# A nanobody against ribosomal protein bS20

The starting design was a nanobody modelled against a largely helical surface of bS20, a small ribosomal subunit protein from Parachlamydiales. All structures and binding effects described here are computational predictions, with no experimental measurement behind them.

Target sequence: MAKDKAGDKKAPVRRPQAQKRDIQNKKRRLINKSFLSSLRTTLKQFAAAVEKGDKEAITASLKESYSMLDKGAKRGILKLNAASRKKSRLTAQASAKLA

Starting nanobody: QVQLQESGGGLVQAGDSLRLSCTTSGSLSSDYDTGWFRQAPGEEREFGASINNAGYPYYADSVKGRFTISRDNAKNTVYLQMNSLKAEDTAVYYCAALEIPSSKRGPVLLYWGQGTQVTVSS

Computed backbone of the complex, before any changes:
Amino acid sequence: MAKDKAGDKKAPVRRPQAQKRDIQNKKRRLINKSFLSSLRTTLKQFAAAVEKGDKEAITASLKESYSMLDKGAKRGILKLNAASRKKSRLTAQASAKLA
Amino acid sequence: QVQLQESGGGLVQAGDSLRLSCTTSGSLSSDYDTGWFRQAPGEEREFGASINNAGYPYYADSVKGRFTISRDNAKNTVYLQMNSLKAEDTAVYYCAALEIPSSKRGPVLLYWGQGTQVTVSS
């Protein structure tokens, strides 16, 4: 009696939890790298707005920088004290120009 | 609306200490920085120090190491402890608050107190 099961394709090789952990670690590193790159860009935009004295650009980039710093701290990408210190510096620079 | 009230200014000698207070009223509990600016006669208003919601301070280079900013959330009050005062610290000290809205569509607002005079005699 011949077997005719068409589903005898190779089953995926299942690795121990170490392989699953490795995949998750690589994904986390990529997400963190992308986030930090975007944060760097936003901070450069803020610095340029402050240098020009462009109050509208300062305000917009300050709000974006705050949002990203808060997200970074909440997600564990940034240490809480580093994010808070950066926010304080940005606000001081903005206040000096918005005055 | 937000109101800021400074207190604690006065006349002191060089090398003395002085503590300023700024009490805020209104609903700014989560998304604002409070700080101090100062304005010497004939000069533009300049940044001194600020402290954010989480209590992290920032200082201008001219006052770093001598001034300490702190906050008491229960009293809605920010303090500026000024040590080793110099004649060049003579100025009107203004409390300021910068409100950053939780929505990107709302405006960033800057509020000022009336100021308190600090005079340091040599």

Residues are numbered sequentially along each chain, not by an antibody scheme. The binder's CDR3 lay across target T59, K63, E64 and Y66 and also reached T91 and L98. CDR2 met the target between N81 and A92, and D33 of CDR1 touched target T91. Framework residues F37, F47 and W112 covered target A92, S95, A96 and A99.

Each variant was compared with its parent, the best design up to that point.

## A54G

A54G was predicted to leave binding about the same, and the parent stayed. Binder A54 in CDR2 had only grazed target S84, and glycine made no lasting contact, so the methyl group probably contributed little. Nearby, binder N52 traded its hydrogen bond to the S84 backbone for another to the same residue.

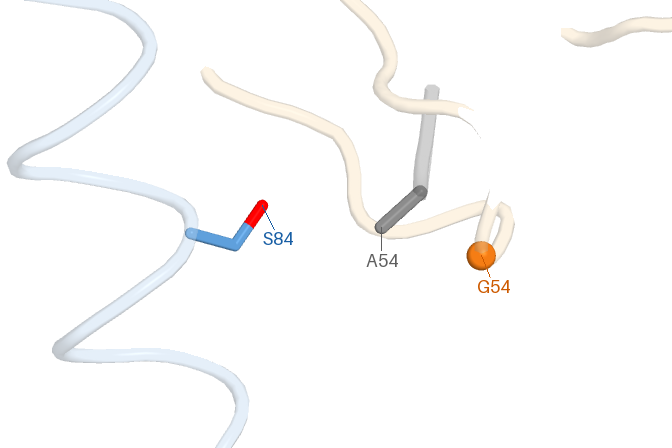
A54G beside target S84, with the old side chain in gray, the new one in orange and target residues in blue. Only one of the repeated predictions is pictured each time, with dashes for its possible hydrogen bonds; a bond that most other predictions lack is treated as absent in the text.

## Y56F

Y56F made no clear difference to predicted affinity and was not kept. In CDR2, Y56 had rested against target N81 and S84 and formed a backbone hydrogen bond with S88. Phenylalanine, which lacks the hydroxyl, retained only the S84 contact. The unchanged outcome suggests that the ring alone was enough here.

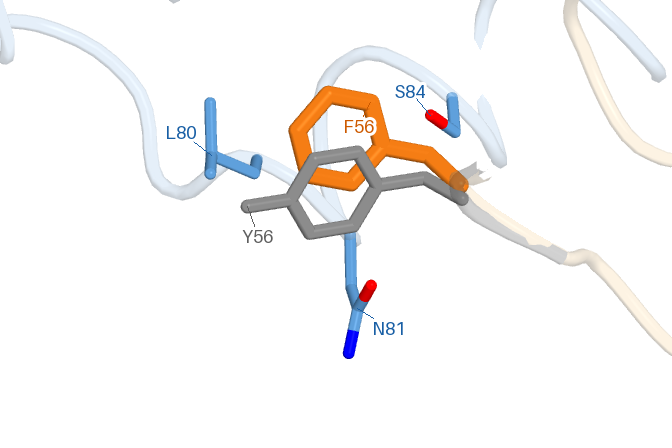
Y56F with target L80, N81 and S84.

## Y56F+G106L

Y56F+G106L was predicted to weaken binding. The variant could not be placed reliably on the target, whereas the parent had held N81, S84 and S88 through Y56, and K63 through the backbone of G106 in CDR3. Since Y56F alone had been tolerated, the leucine was the likelier cause.

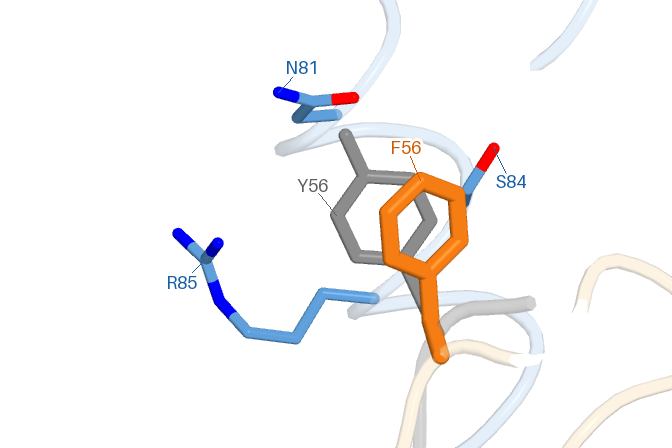
The Y56F edit of this pair, with target N81, S84 and R85.

## P101W

P101W gave a poorer predicted binder. P101 in CDR3 had lain against target K63, but with tryptophan the binding geometry became uncertain. Proline is compact and restrains a loop, so the large indole may have crowded the site or the loop may have lost its shape.

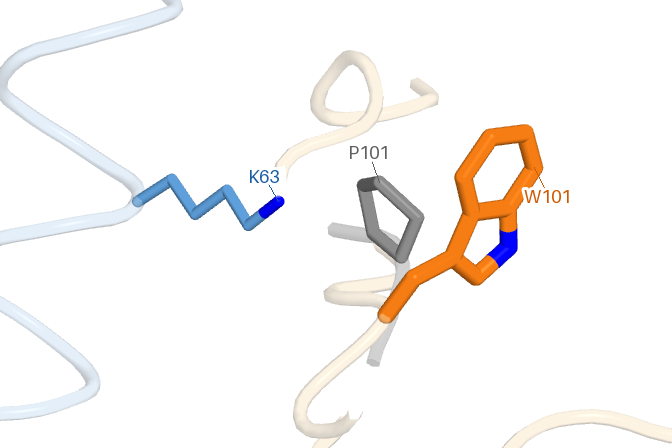
P101W next to target K63.

## Y58G

Y58G was expected to reduce affinity. The CDR2 tyrosine had covered target R89 and A92, and without it no dependable arrangement emerged. An aromatic ring can lie against both an arginine side chain and an alanine methyl, and glycine presumably left those surfaces bare.

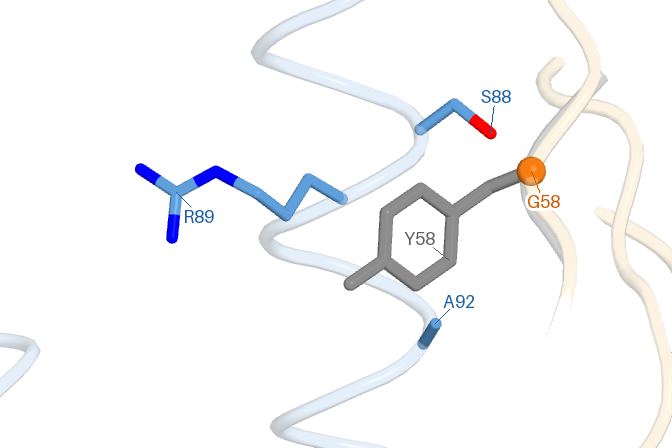
Y58G with target S88, R89 and A92.

## V108P

The V108P variant was predicted to bind more weakly. V108 in CDR3 had nestled against target T59 and K63, while the proline version had no well-defined position on the target. Proline removes a backbone NH and restricts the chain, which may have distorted this part of the loop.

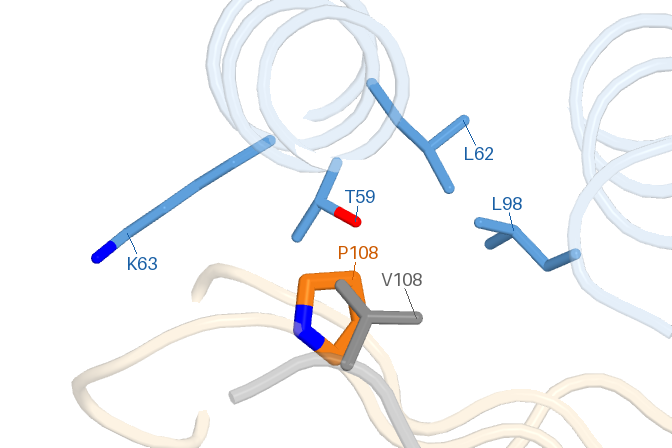
V108P among target T59, L62, K63 and L98.

## Y56L

Y56L was predicted to weaken binding. The tyrosine's contacts with target N81, S84 and S88 gave way to an uncertain model of the complex. Because phenylalanine had been tolerated, this position seemed to need a flat aromatic ring and not merely a hydrophobic side chain.

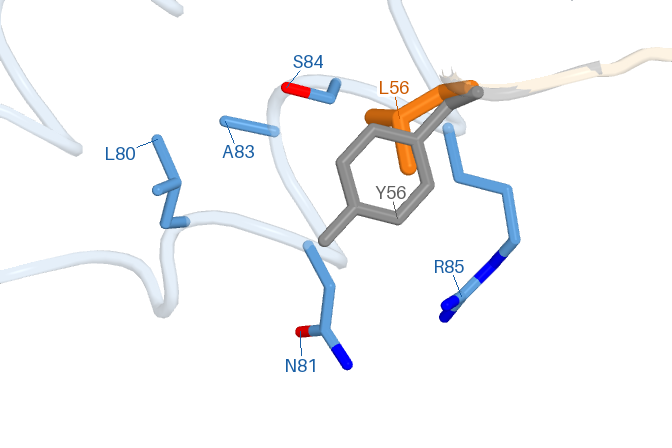
Y56L near target L80, N81, A83, S84 and R85.

## L98E

L98E produced a poorer predicted binder, with no trustworthy placement. Binder L98 in CDR3 had pressed against target T91. Glutamate probably suffered from bringing a charge into a largely nonpolar patch, where shedding water is costly.

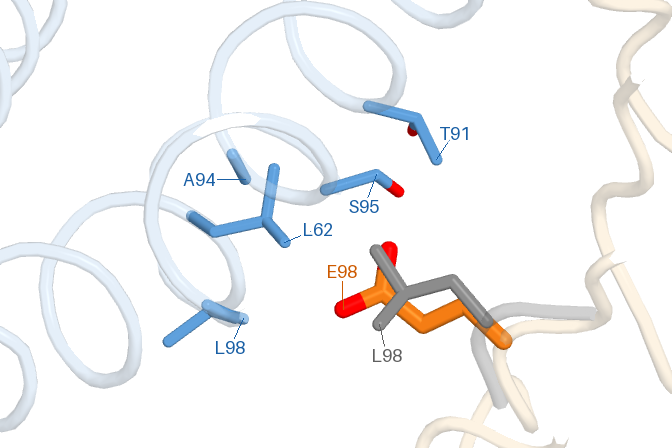
Binder edit L98E with target L62, T91, A94, S95 and L98.

## N52D

N52D was expected to lower affinity. N52 in CDR2 had hydrogen-bonded to the backbone of target S84, and the aspartate variant found no convincing fit. Asparagine can donate a hydrogen bond to a backbone carbonyl and charged aspartate cannot, which could explain why such a small change mattered.

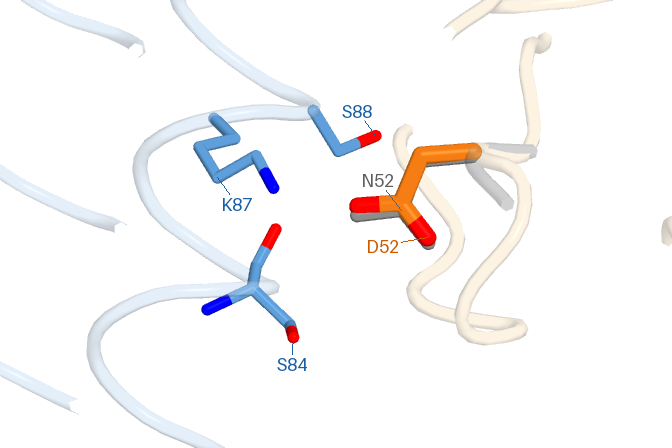
N52D beside target S84, K87 and S88.

## Y58E+K104R

Y58E+K104R was predicted to bind more weakly, and its orientation on the target was unresolved. In the parent, Y58 had covered target R89 and A92, while K104 in CDR3 made a salt bridge with E64 and a backbone hydrogen bond with K63. Losing the ring would fit the Y58G result, but neither edit was tested alone.

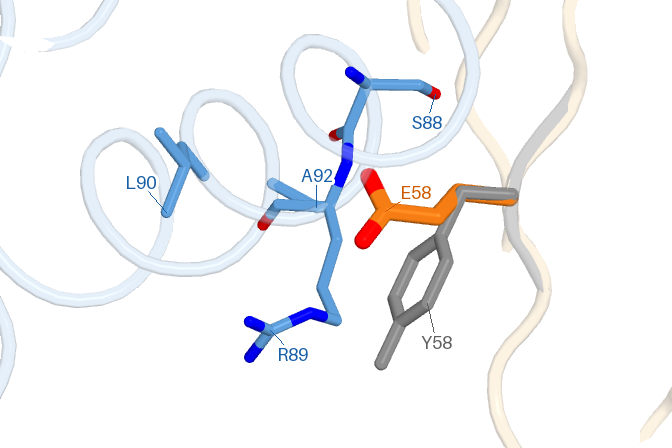
The Y58E edit of this pair, with target S88, R89, L90 and A92.

## I100V+L110M

I100V+L110M was predicted to strengthen binding greatly and became the new parent. In CDR3, I100 had touched target Y66, and the smaller valine reached both L62 and Y66. L110 had touched target L98, and methionine added S95. Elsewhere, binder N52 gained a hydrogen bond to S84 and contact with S88, and binder L98 gained contact with S95.

A shorter side chain at one position and a more flexible one at the other may have let the nanobody settle closer. The two edits cannot be credited separately.

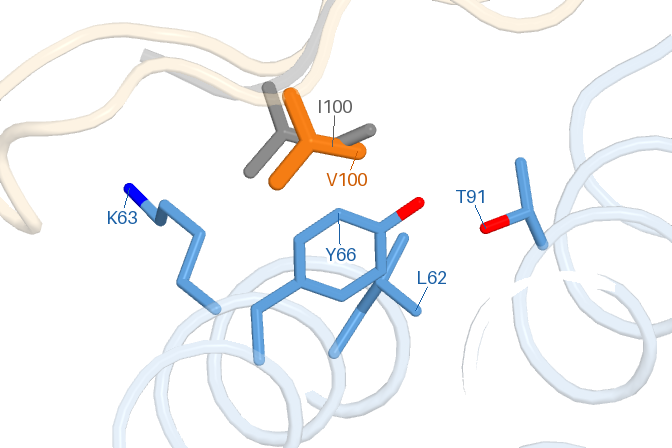
The I100V edit of this pair, with target L62, K63, Y66 and T91.

## Y56F

On the new parent, Y56F was expected to enhance affinity and was carried forward. Both rings lay against target N81, S84 and R85, and both residues made the backbone hydrogen bond to S88, so the contacts do not explain the gain. An edit that had been neutral earlier helped here, showing that its effect depended on the surrounding design.

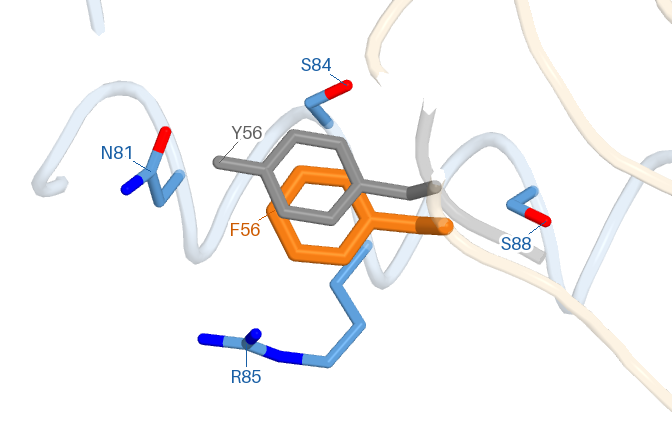
Y56F with target N81, S84, R85 and S88.

## G106L

G106L was predicted to weaken binding severely and was dropped. G106 had made a backbone hydrogen bond with target K63, and the leucine variant could not be positioned with any certainty. The loop probably needed glycine's small size or backbone freedom, consistent with the earlier Y56F+G106L result.

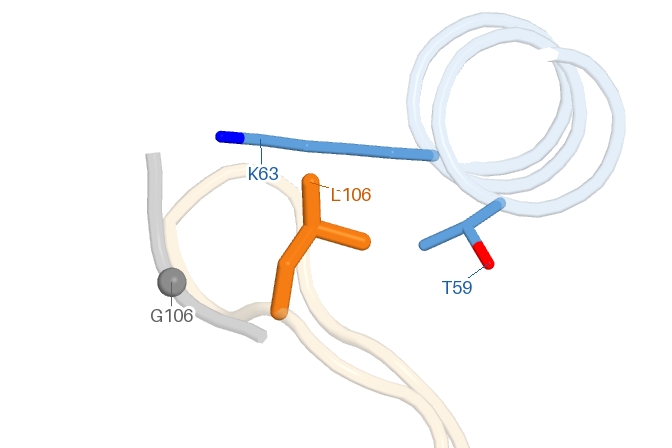
G106L near target T59 and K63.

## D33S

D33S gave a better predicted binder and became the parent. Serine kept the CDR1 contact with target T91, while binder N52 lost its extra hydrogen bond to S84, so the contacts alone do not account for the improvement. A small neutral side chain may be easier to bury beside threonine than a carboxylate.

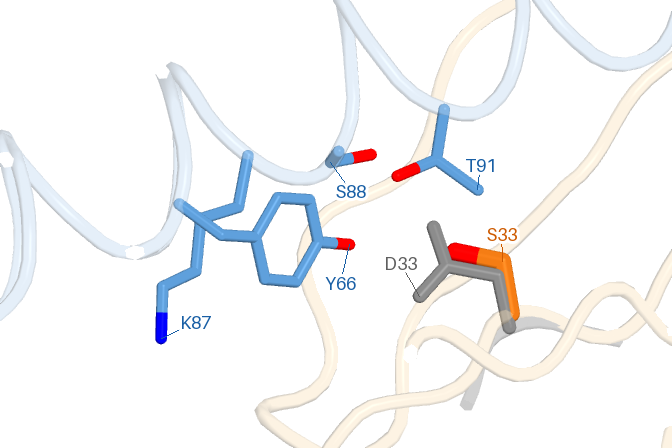
D33S with target Y66, K87, S88 and T91.

## D31K

D31K left predicted binding roughly unchanged and was not adopted. In the parent, D31 of CDR1 touched target Y66 and formed a salt bridge with K87, but also sat near the negatively charged D70. Lysine made no persistent contact, so attraction and repulsion may have been lost in similar measure.

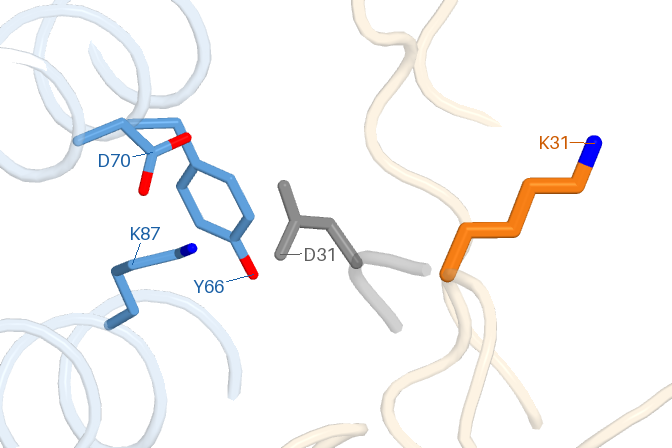
D31K near target Y66, D70 and K87.

## D31E

D31E was also predicted to bind about as tightly as the parent, which was retained. Glutamate reproduced the contact with target Y66, the salt bridge with K87 and the closeness to D70. The longer side chain apparently left that balance intact.

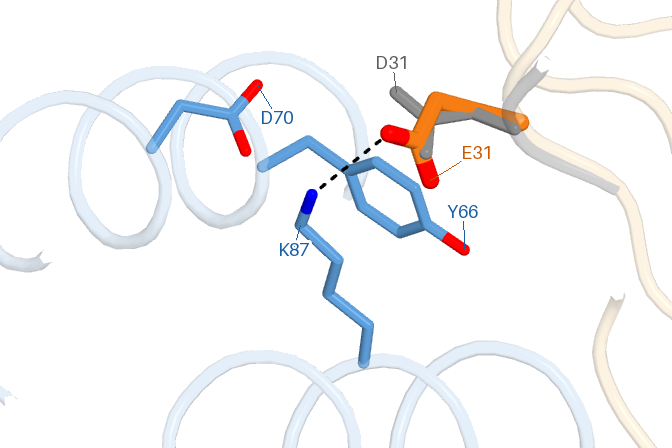
D31E with target Y66, D70 and K87.

## The resulting design

The best design carried D33S+Y56F+I100V+L110M. It had a confidently modelled interface and was predicted to bind far more tightly than the starting nanobody.

Final nanobody: QVQLQESGGGLVQAGDSLRLSCTTSGSLSSDYSTGWFRQAPGEEREFGASINNAGFPYYADSVKGRFTISRDNAKNTVYLQMNSLKAEDTAVYYCAALEVPSSKRGPVLMYWGQGTQVTVSS

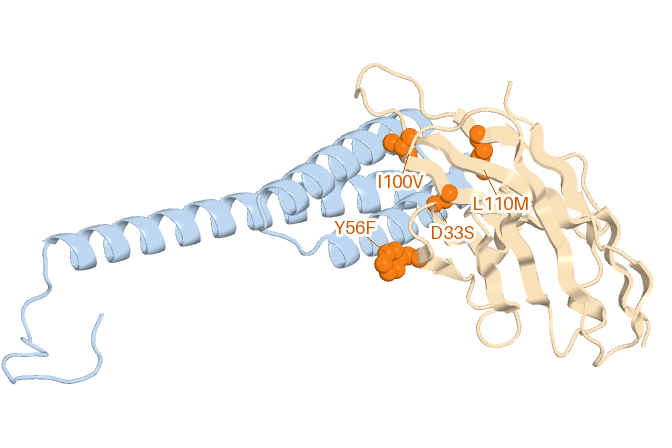
The final complex, with the target in pale blue, the binder in pale orange and side chains that differ from the start as orange spheres.

## What this target wants from a binder

The predictions favor close, mostly nonpolar packing against the target's helices. In CDR3, V100 and M110 worked well as a pair, meeting target L62, K63 and Y66 on one side and S95, L98 and A99 on the other. Binder L98 suited target T91 and S95, and P101, G106 and V108 were best left in place around target K63. Binder K104 paired with target E64, and framework F37, F47 and W112 covered target A92 to A99, though none of these was varied alone.

In CDR2, the models favor aromatic rings at 56 and 58, against target N81, S84, R85, R89 and A92, and a hydrogen-bond donor at 52 for the S84 backbone. In CDR1, small neutral serine was preferred at 33, while positions 31 and 54 tolerated the changes tried.

The predictions argue against acidic side chains at binder 52 and 98, loss of either CDR2 ring, bulk at 101 or 106, and proline at 108. Although this face of bS20 is rich in lysine and arginine, no variant that added a negative charge improved predicted binding.